# Redesigning a minibinder against a Streptomyces YbaB/EbfC protein

The target was a YbaB/EbfC family DNA-binding protein from Streptomyces: MVQLEQAREQAHRTQQALAEVSATATSRDRMVSATVDAQGAVTGLKFHSTRYRSMAAAELSAALLDTIRQAQDEATAQVSQLLQPVMPGGLDLGDALGGRGDLSEMLDAFTHGSLPGQRG

The starting design was a 72-residue minibinder: SPNFIRLQRLRSKMTKALIEIIIKSHLFSQIKEISGDDPSEEAREVLEELEEELKELKEELKELARKFDAAA

Predicted starting complex, target first:
């Protein structure tokens, strides 16, 4: 009974820690920062200057997308660290989210310590 | 653009589903180790539903990515 309750508490603690994940990335020219949560959802964009007003739309879009992707990669790294005690060995969360593989293989890999990966 | 928003929403849903599968699968494995019992039918159904959801999201993401390439 105590061991079973401890296992449930560990799962609950992991879920709570994941709810606190927040990753921020800043563009190379420091014009914009993006913040994301554990799921990679964008929760904030911050512009540090008015430089975006003189950028072509395609240039601005590329900078935003790149900054968001950097924040998402950081959040994935943080999530991977939090999941490490419960994750099959050799599994890379970023690769798994990239979608390179069968979902059936994901379940099988959980018992053998690896999951397929893909980039979004 | 509306396709970008859909793409980000799908990515977030996939991440959430995968995290839930990892945590639940590990918990069920610990329960089996402690009690000697296989996961209950209900626990297995939850994992199967999450797996199915992840497959559907992955297919939707591939289709949306194809539309991005076609629009470029």
């Amino acid at each position: 009974m105590v061991q079973l309750e401890q296992a449930r508490e560990q799962a609950h603690r992991t879920q709570q820690a994941l709810a606190e994940v927040s990753a921020t990335a800043t563009s190379r020219d420091r014009m914009v920062s993006a913040t994301v949560d554990a799921q990679g959802a964008v929760t904030g964009l911050k512009f540090h200057s008015t430089r975006y007003r003189s950028m072509a739309a395609a240039e601005l879009s590329a900078a935003l997308l790149d900054t968001i992707r950097q924040a998402q990669d950081e959040a994935t790294a943080q999530v991977s660290q939090l999941l490490q005690p419960v994750m099959p060995g050799g599994l890379d969360l970023g690769d798994a989210l990239g979608g390179r593989g069968d979902l059936s293989e994901m379940l099988d890999a959980f018992t053998h310590g690896s999951l397929p990966g893909q980039r979004g | 653009s509306p396709n970008f928003i859909r793409l980000q929403r799908l990515r977030s849903k996939m991440t959430k589903a995968l995290i839930e599968i990892i945590i639940k699968s590990h918990l069920f494995s610990q329960i089996k180790e402690i009690s000697g019992d296989d996961p209950s039918e209900e626990a297995r159904e939850v994992l199967e539903e999450l797996e199915e959801e992840l497959k559907e999201l992955k297919e939707e993401l591939k289709e949306l990515a194809r539309k991005f390439d076609a629009a470029a």

The site was a long, largely hydrophobic surface. The binder's first helix ran from the target's Leu65 and Gln72, past a loop carrying Gln39 and a patch around Val79, Leu83, Val86 and Met87, to Leu4 and Ala7 near the target's N-terminus. Its second helix reached the target's Leu103 and Leu107. All structures and binding outcomes here were computed, not measured.

Round 1. Once Ile23Leu/Glu51Arg was made, the binder was predicted to grip about as tightly as the starting design, which remained the running best. On the first helix, Leu23 kept isoleucine's contacts with the target's Thr14 and Leu83 but lost Ala11. On the second, Arg51 traded packing against the target's Leu107 for a salt bridge to Asp108 and contact with Thr111, with no net benefit.

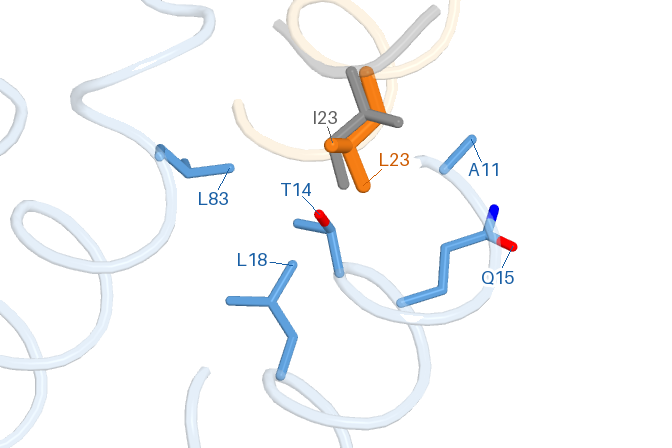
Ile23Leu beside the target's Ala11, Thr14 and Leu83, with the old side chain in gray, the new one in orange and target residues in blue. Each close-up shows one of several predicted models, with close polar atoms joined by dashes; the text goes by what most predictions agree on, which may be fewer bonds.

Round 2. Introduced into the running best, Arg11Asn/Glu51Arg produced no net change in predicted binding. Arg11 had rested on the target's Gln72, whereas the shorter asparagine only grazed Gln39. Arg51 again paired with the target's Asp108, this time keeping Leu107 and hydrogen bonding to Thr111. An exposed salt bridge competes with water, which may have limited its value.

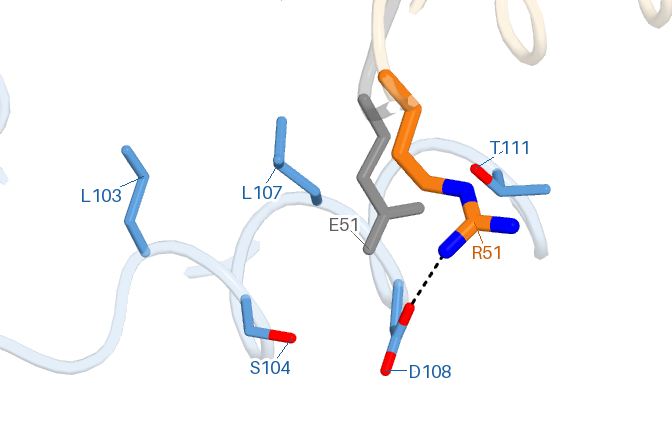
Glu51Arg near the target's Leu107, Asp108 and Thr111.

Round 3. Per the model, Ile22Leu/His26Ile probably impaired recognition of the target. Binder position 26 stayed on the target's Val86, but position 22 left Val86 and Met87 for Leu83, Leu93 and Phe110, and the binder shifted. Leucine branches farther from the backbone than isoleucine, so shape may have mattered, though either replacement could have been responsible.

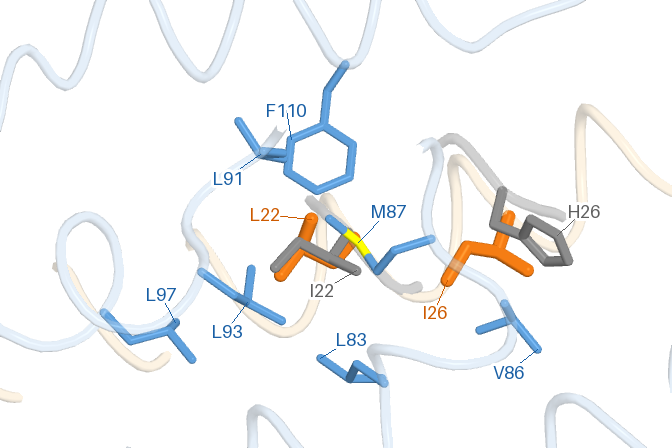
Ile22Leu/His26Ile among the target's Leu83, Val86, Met87, Leu93 and Phe110.

Round 4. Scoring Ile23Thr/Glu51Gln suggested unchanged binding. Thr23 exchanged isoleucine's packing on the target's Ala11, Thr14 and Leu83 for a hydrogen bond to Gln15. Gln51 left the target's Leu107 and bonded to the backbone of Phe110. The new polar contacts may have offset the lost packing.

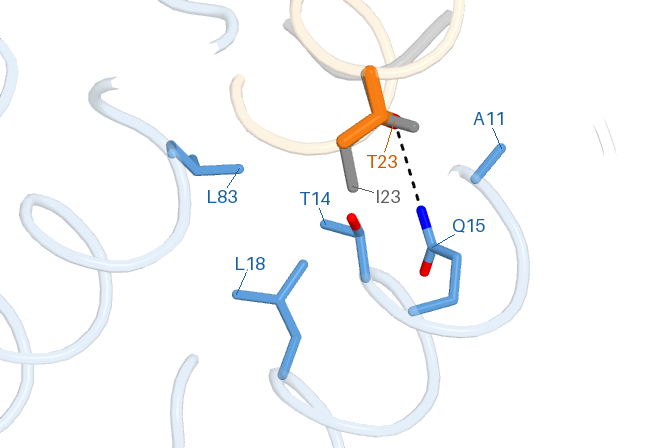
Ile23Thr with the target's Ala11, Thr14, Gln15 and Leu83.

Round 5. The binder carrying Ile23Ala/Glu51Gln fell far below the running best in predicted binding. It could not be placed reliably on the target, so there were no new contacts to read. Only position 23 differed from the previous round, which pointed to alanine: it presumably offered neither the bulk of isoleucine or leucine nor the hydrogen bond of threonine.

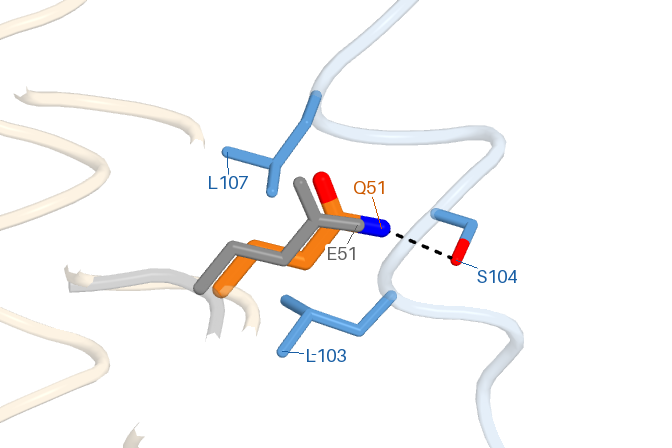
Glu51Gln with the target's Leu103, Ser104 and Leu107.

Round 6. With Glu51Asn/Leu54Tyr in place, the binder was expected to hold on about as well as the running best. The old side chains had lain against the target's Leu107 and Leu103, respectively. Asn51 found no lasting partner, and Tyr54 merely brushed the target's Ala96 and Phe110, suggesting that this stretch of the second helix contributed little.

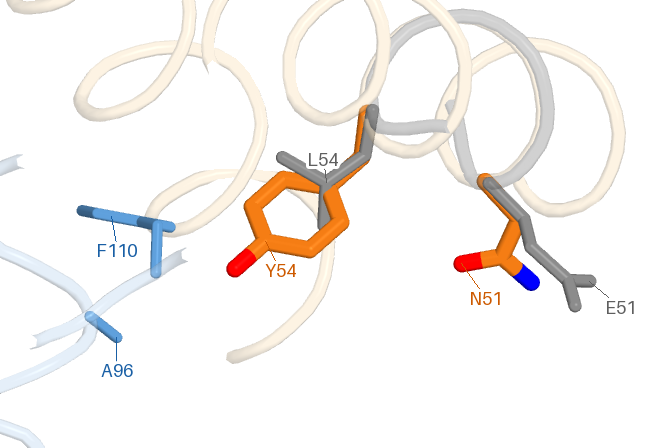
Glu51Asn/Leu54Tyr near the target's Ala96 and Phe110, with the old binder overlaid on the new pose.

Round 7. Adding Phe4Val/Lys58Gln to the running best left modelled binding about the same. Val4 still reached the target's Leu65, so an aromatic ring seemed unnecessary there. Gln58 settled against the target's Leu103, which lysine had only skimmed.

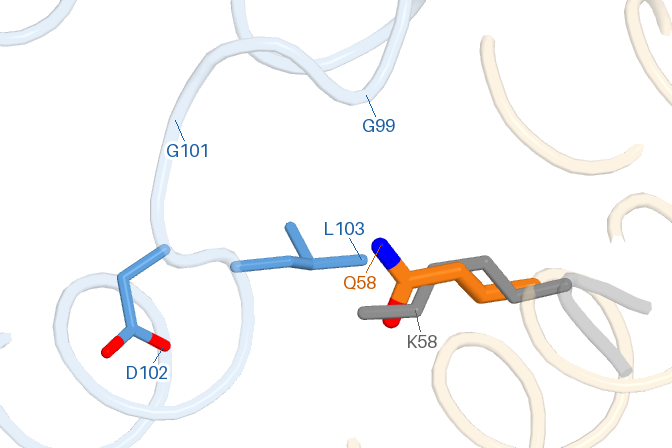
Lys58Gln beside the target's Gly99 and Leu103.

Round 8. According to the model, Phe28His/Lys58Ser probably enhanced recognition by a large margin, and this design became the running best. The local contacts did not explain why. Neither residue at binder position 28 touched the target steadily, and position 58 just moved from grazing the target's Gly99 and Leu103 to grazing Leu107 and Thr111. Elsewhere, the binder's Ile22, Gln30 and Glu42 gained contacts with the target's Leu83, Gln10 and Leu4, respectively, while its Ile34 lost Leu4. The pair may have helped the binder seat differently, but neither replacement could be credited alone.

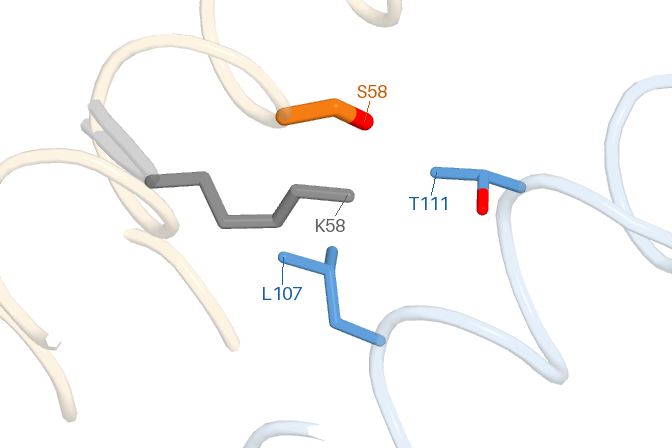
Lys58Ser near the target's Leu107 and Thr111, with the old binder overlaid on the new pose.

Round 9. Evaluating Leu18Val/Leu54Asp on the new running best suggested no change in predicted binding. Binder position 18 swapped the target's Leu93 and Phe110 for Leu97 and Met106, staying in hydrophobic company. Asp54 gave up leucine's contact with the target's Leu115, another sign that this binder position was forgiving.

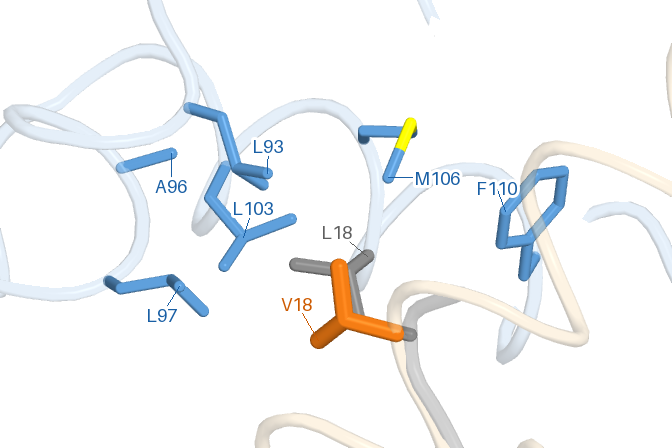
Leu18Val among the target's Leu93, Leu97, Met106 and Phe110.

Round 10. The Leu27Ile/Ser29Lys variant badly underperformed the running best in computed binding. Leu27 had lain on the target's Ala7 and Arg8, whereas isoleucine met Ala11, and the binder's Gln30 also came off Ala7. Lys29 lost serine's faint contact with the target's Pro116. Poorer packing along the target's N-terminal helix was a plausible cause, though the lysine may have contributed.

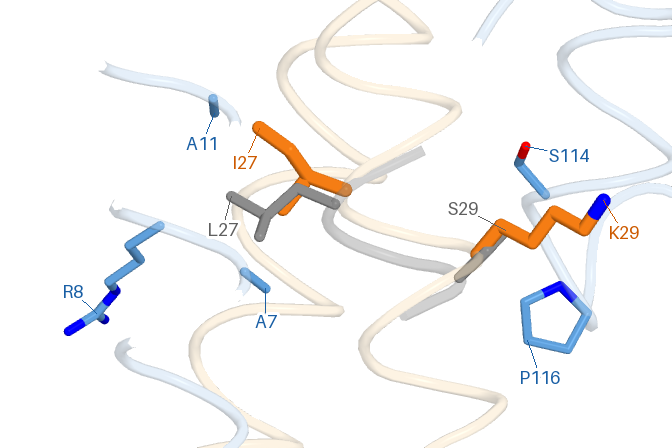
Leu27Ile/Ser29Lys with the target's Ala7, Arg8, Ala11 and Pro116.

Round 11. Once Glu42Asp/Ala43Ser was made, the predicted grip was far looser than that of the running best. Glu42, on the second helix, had packed against the target's Leu4 and formed a salt bridge with Arg8. Aspartate, with the same charge but one carbon fewer, did neither, and Ser43 lost alanine's light touch on that leucine. Shorter reach could explain this, as could the weaker helix preference of both new residues.

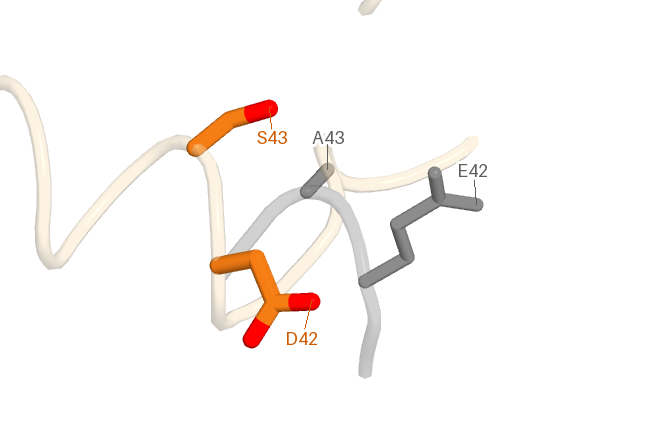
Glu42Asp/Ala43Ser, with the old binder overlaid on the new pose and no target residue near enough to draw.

Round 12. Placed in the running best, Leu27Phe/His28Leu made no overall difference to predicted binding. Phe27 preserved leucine's contacts with the target's Ala7 and Arg8 and added Leu4, so there appeared to be room for a ring. Leu28, like the histidine before it, had no stable partner on the target.

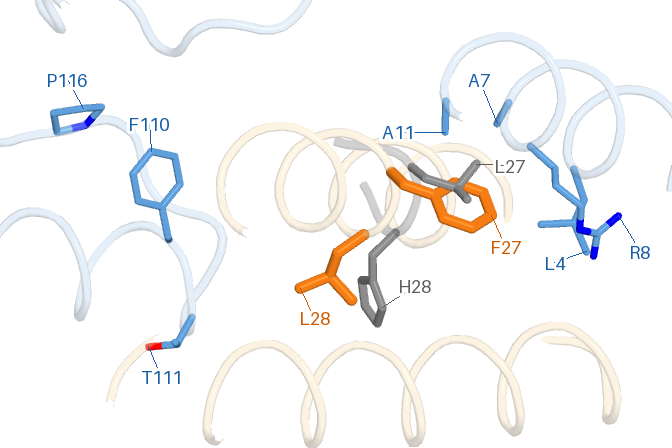
Leu27Phe/His28Leu with the target's Leu4, Ala7, Arg8 and Pro116.

Round 13. Per the model, Ile22Ala/Ile31Trp probably weakened recognition. Ile22 had nestled among the target's Leu83, Val86, Met87, Leu91 and Phe110, and alanine retained only Phe110. Trp31 kept the target's Leu4 and added Arg8, while the binder's Glu42 lost both. An underfilled hydrophobic patch, crowding by tryptophan, or both could have been to blame.

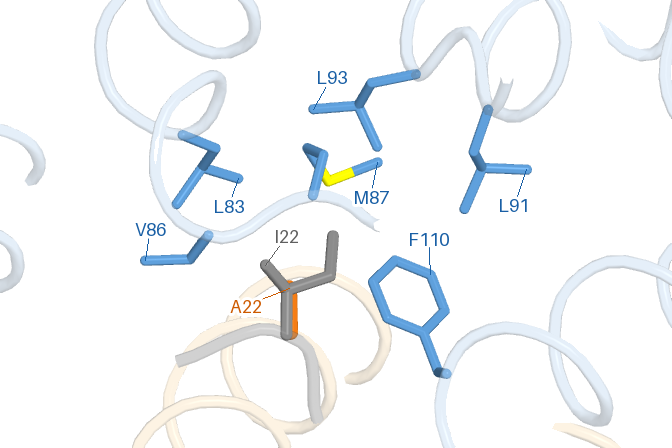
Ile22Ala among the target's Leu83, Val86, Met87, Leu91 and Phe110.

Round 14. Scoring Ser12Tyr/Leu27Met suggested poorer binding. Tyr12 lay against the target's Gln39 and Ala41 but lacked serine's hydrogen bond to the Gln39 backbone. Met27 kept the target's Ala7 and Arg8 and added Ala11. The missing bond was one suspect, although methionine's flexibility may also have carried a cost.

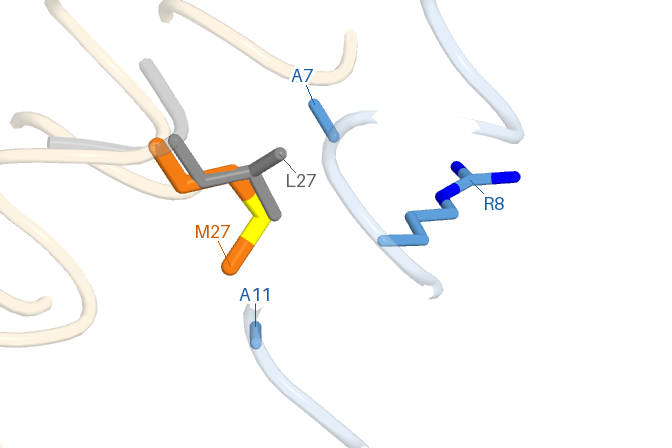
Leu27Met beside the target's Ala7, Arg8 and Ala11.

Round 15. The binder carrying His28Arg/Ser29Pro trailed the running best in modelled binding. Unlike histidine, Arg28 hydrogen bonded to the target's backbone at Phe110 and Thr111. Pro29 lost serine's slight contact with the target's Pro116, and the binder's Ile22 and Leu27 came off the target's Leu83 and Arg8, respectively. Proline interrupts helical hydrogen bonding and may have distorted the first helix.

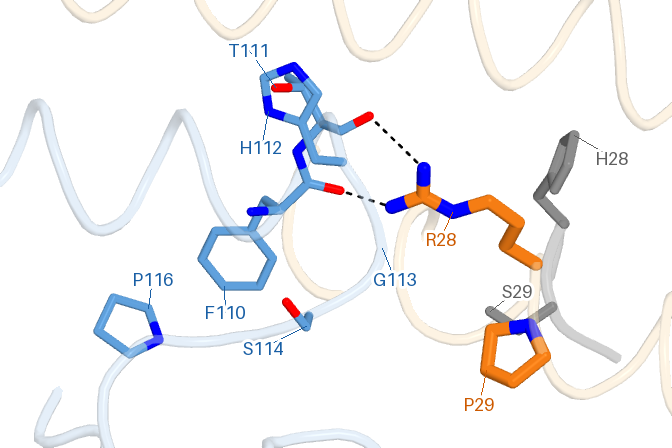
His28Arg/Ser29Pro near the target's Phe110, Thr111 and Pro116.

Round 16. With Thr15Ile/Ile19Gln in place, the binder was predicted to grip more tightly, and it became the running best. Ile15 met the target's Gln39 and Leu97, as threonine had, but with more hydrophobic surface. Gln19 kept isoleucine's contact with the target's Val79, reached the target's Leu18, and hydrogen bonded to Gln39 and the backbone of Ala38. Glutamine can pack with its stem and bond with its tip, which seemed to suit this border between a hydrophobic patch and a polar loop, though neither replacement was tested alone. Elsewhere, the binder's Glu20 gained a hydrogen bond to the target's Gln15, and its Glu42 lost the salt bridge to the target's Arg8, which was apparently dispensable.

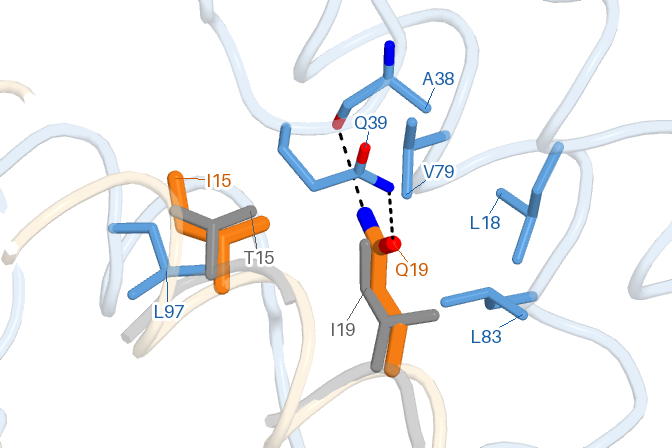
Thr15Ile/Ile19Gln with the target's Leu18, Ala38, Gln39, Val79 and Leu97.

Round 17. Introduced into that running best, Ile22Val/Ser40Val produced a large loss in predicted binding. Val22 still touched the target's Val86 and Met87. In the binder's loop, Val40 lost serine's marginal contact with the target's Met1, and the binder's Glu42 and Lys62 came off the target's Met1 and Thr111, respectively. These modest changes did not fully account for so steep a drop.

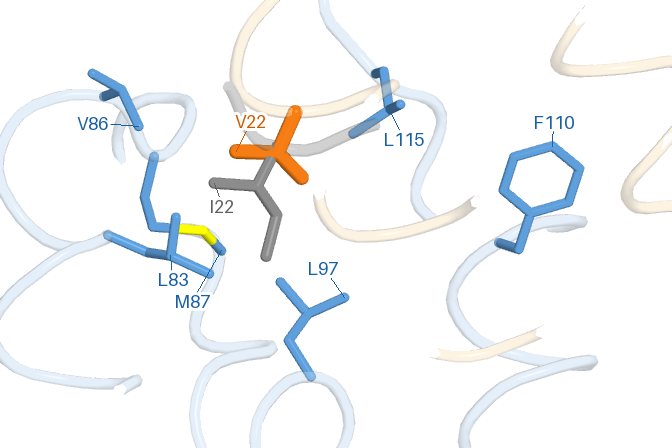
Ile22Val beside the target's Leu83, Val86 and Met87.

The overall best design came from round 16, carried Thr15Ile/Ile19Gln/Phe28His/Lys58Ser, and was predicted to bind far better than the start, with a confidently modelled interface: SPNFIRLQRLRSKMIKALQEIIIKSHLHSQIKEISGDDPSEEAREVLEELEEELKELSEELKELARKFDAAA

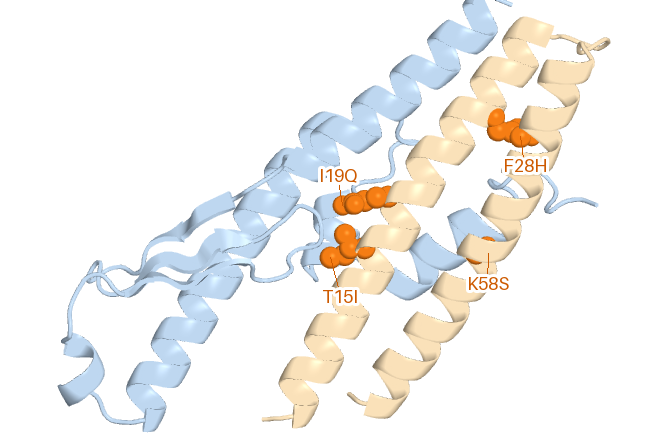
The final complex, with the target in pale blue, the binder in pale orange and the side chains that differ from the start as orange spheres.

The predictions favored a binder whose first helix carried most of the interface. At its center, Ile22 sat on the target's Val86 and Met87, and every pair of replacements that removed it fared worse. Binder position 23 accepted isoleucine, leucine or threonine, but not alanine, while leucine or phenylalanine at 27 suited the target's Ala7 and Arg8. Facing the target's Ala38 and Gln39, the preferred combination was a small hydrogen-bonding Ser12, a hydrophobic Ile15 and a polar Gln19. The predictions also favored keeping the binder's Glu42 within reach of the target's Leu4, and, for less obvious reasons, pairing His28 with Ser58.

Binder positions 4, 11, 18, 51 and 54 tolerated the replacements tried, and a salt bridge to the target's Asp108 brought no net gain. Since replacements came in pairs, most warnings remained tentative, but the predictions argued against shrinking binder position 22 or 42, putting a bulky ring at 12 or 31, or placing isoleucine at 27, lysine or proline at 29, or valine at 40.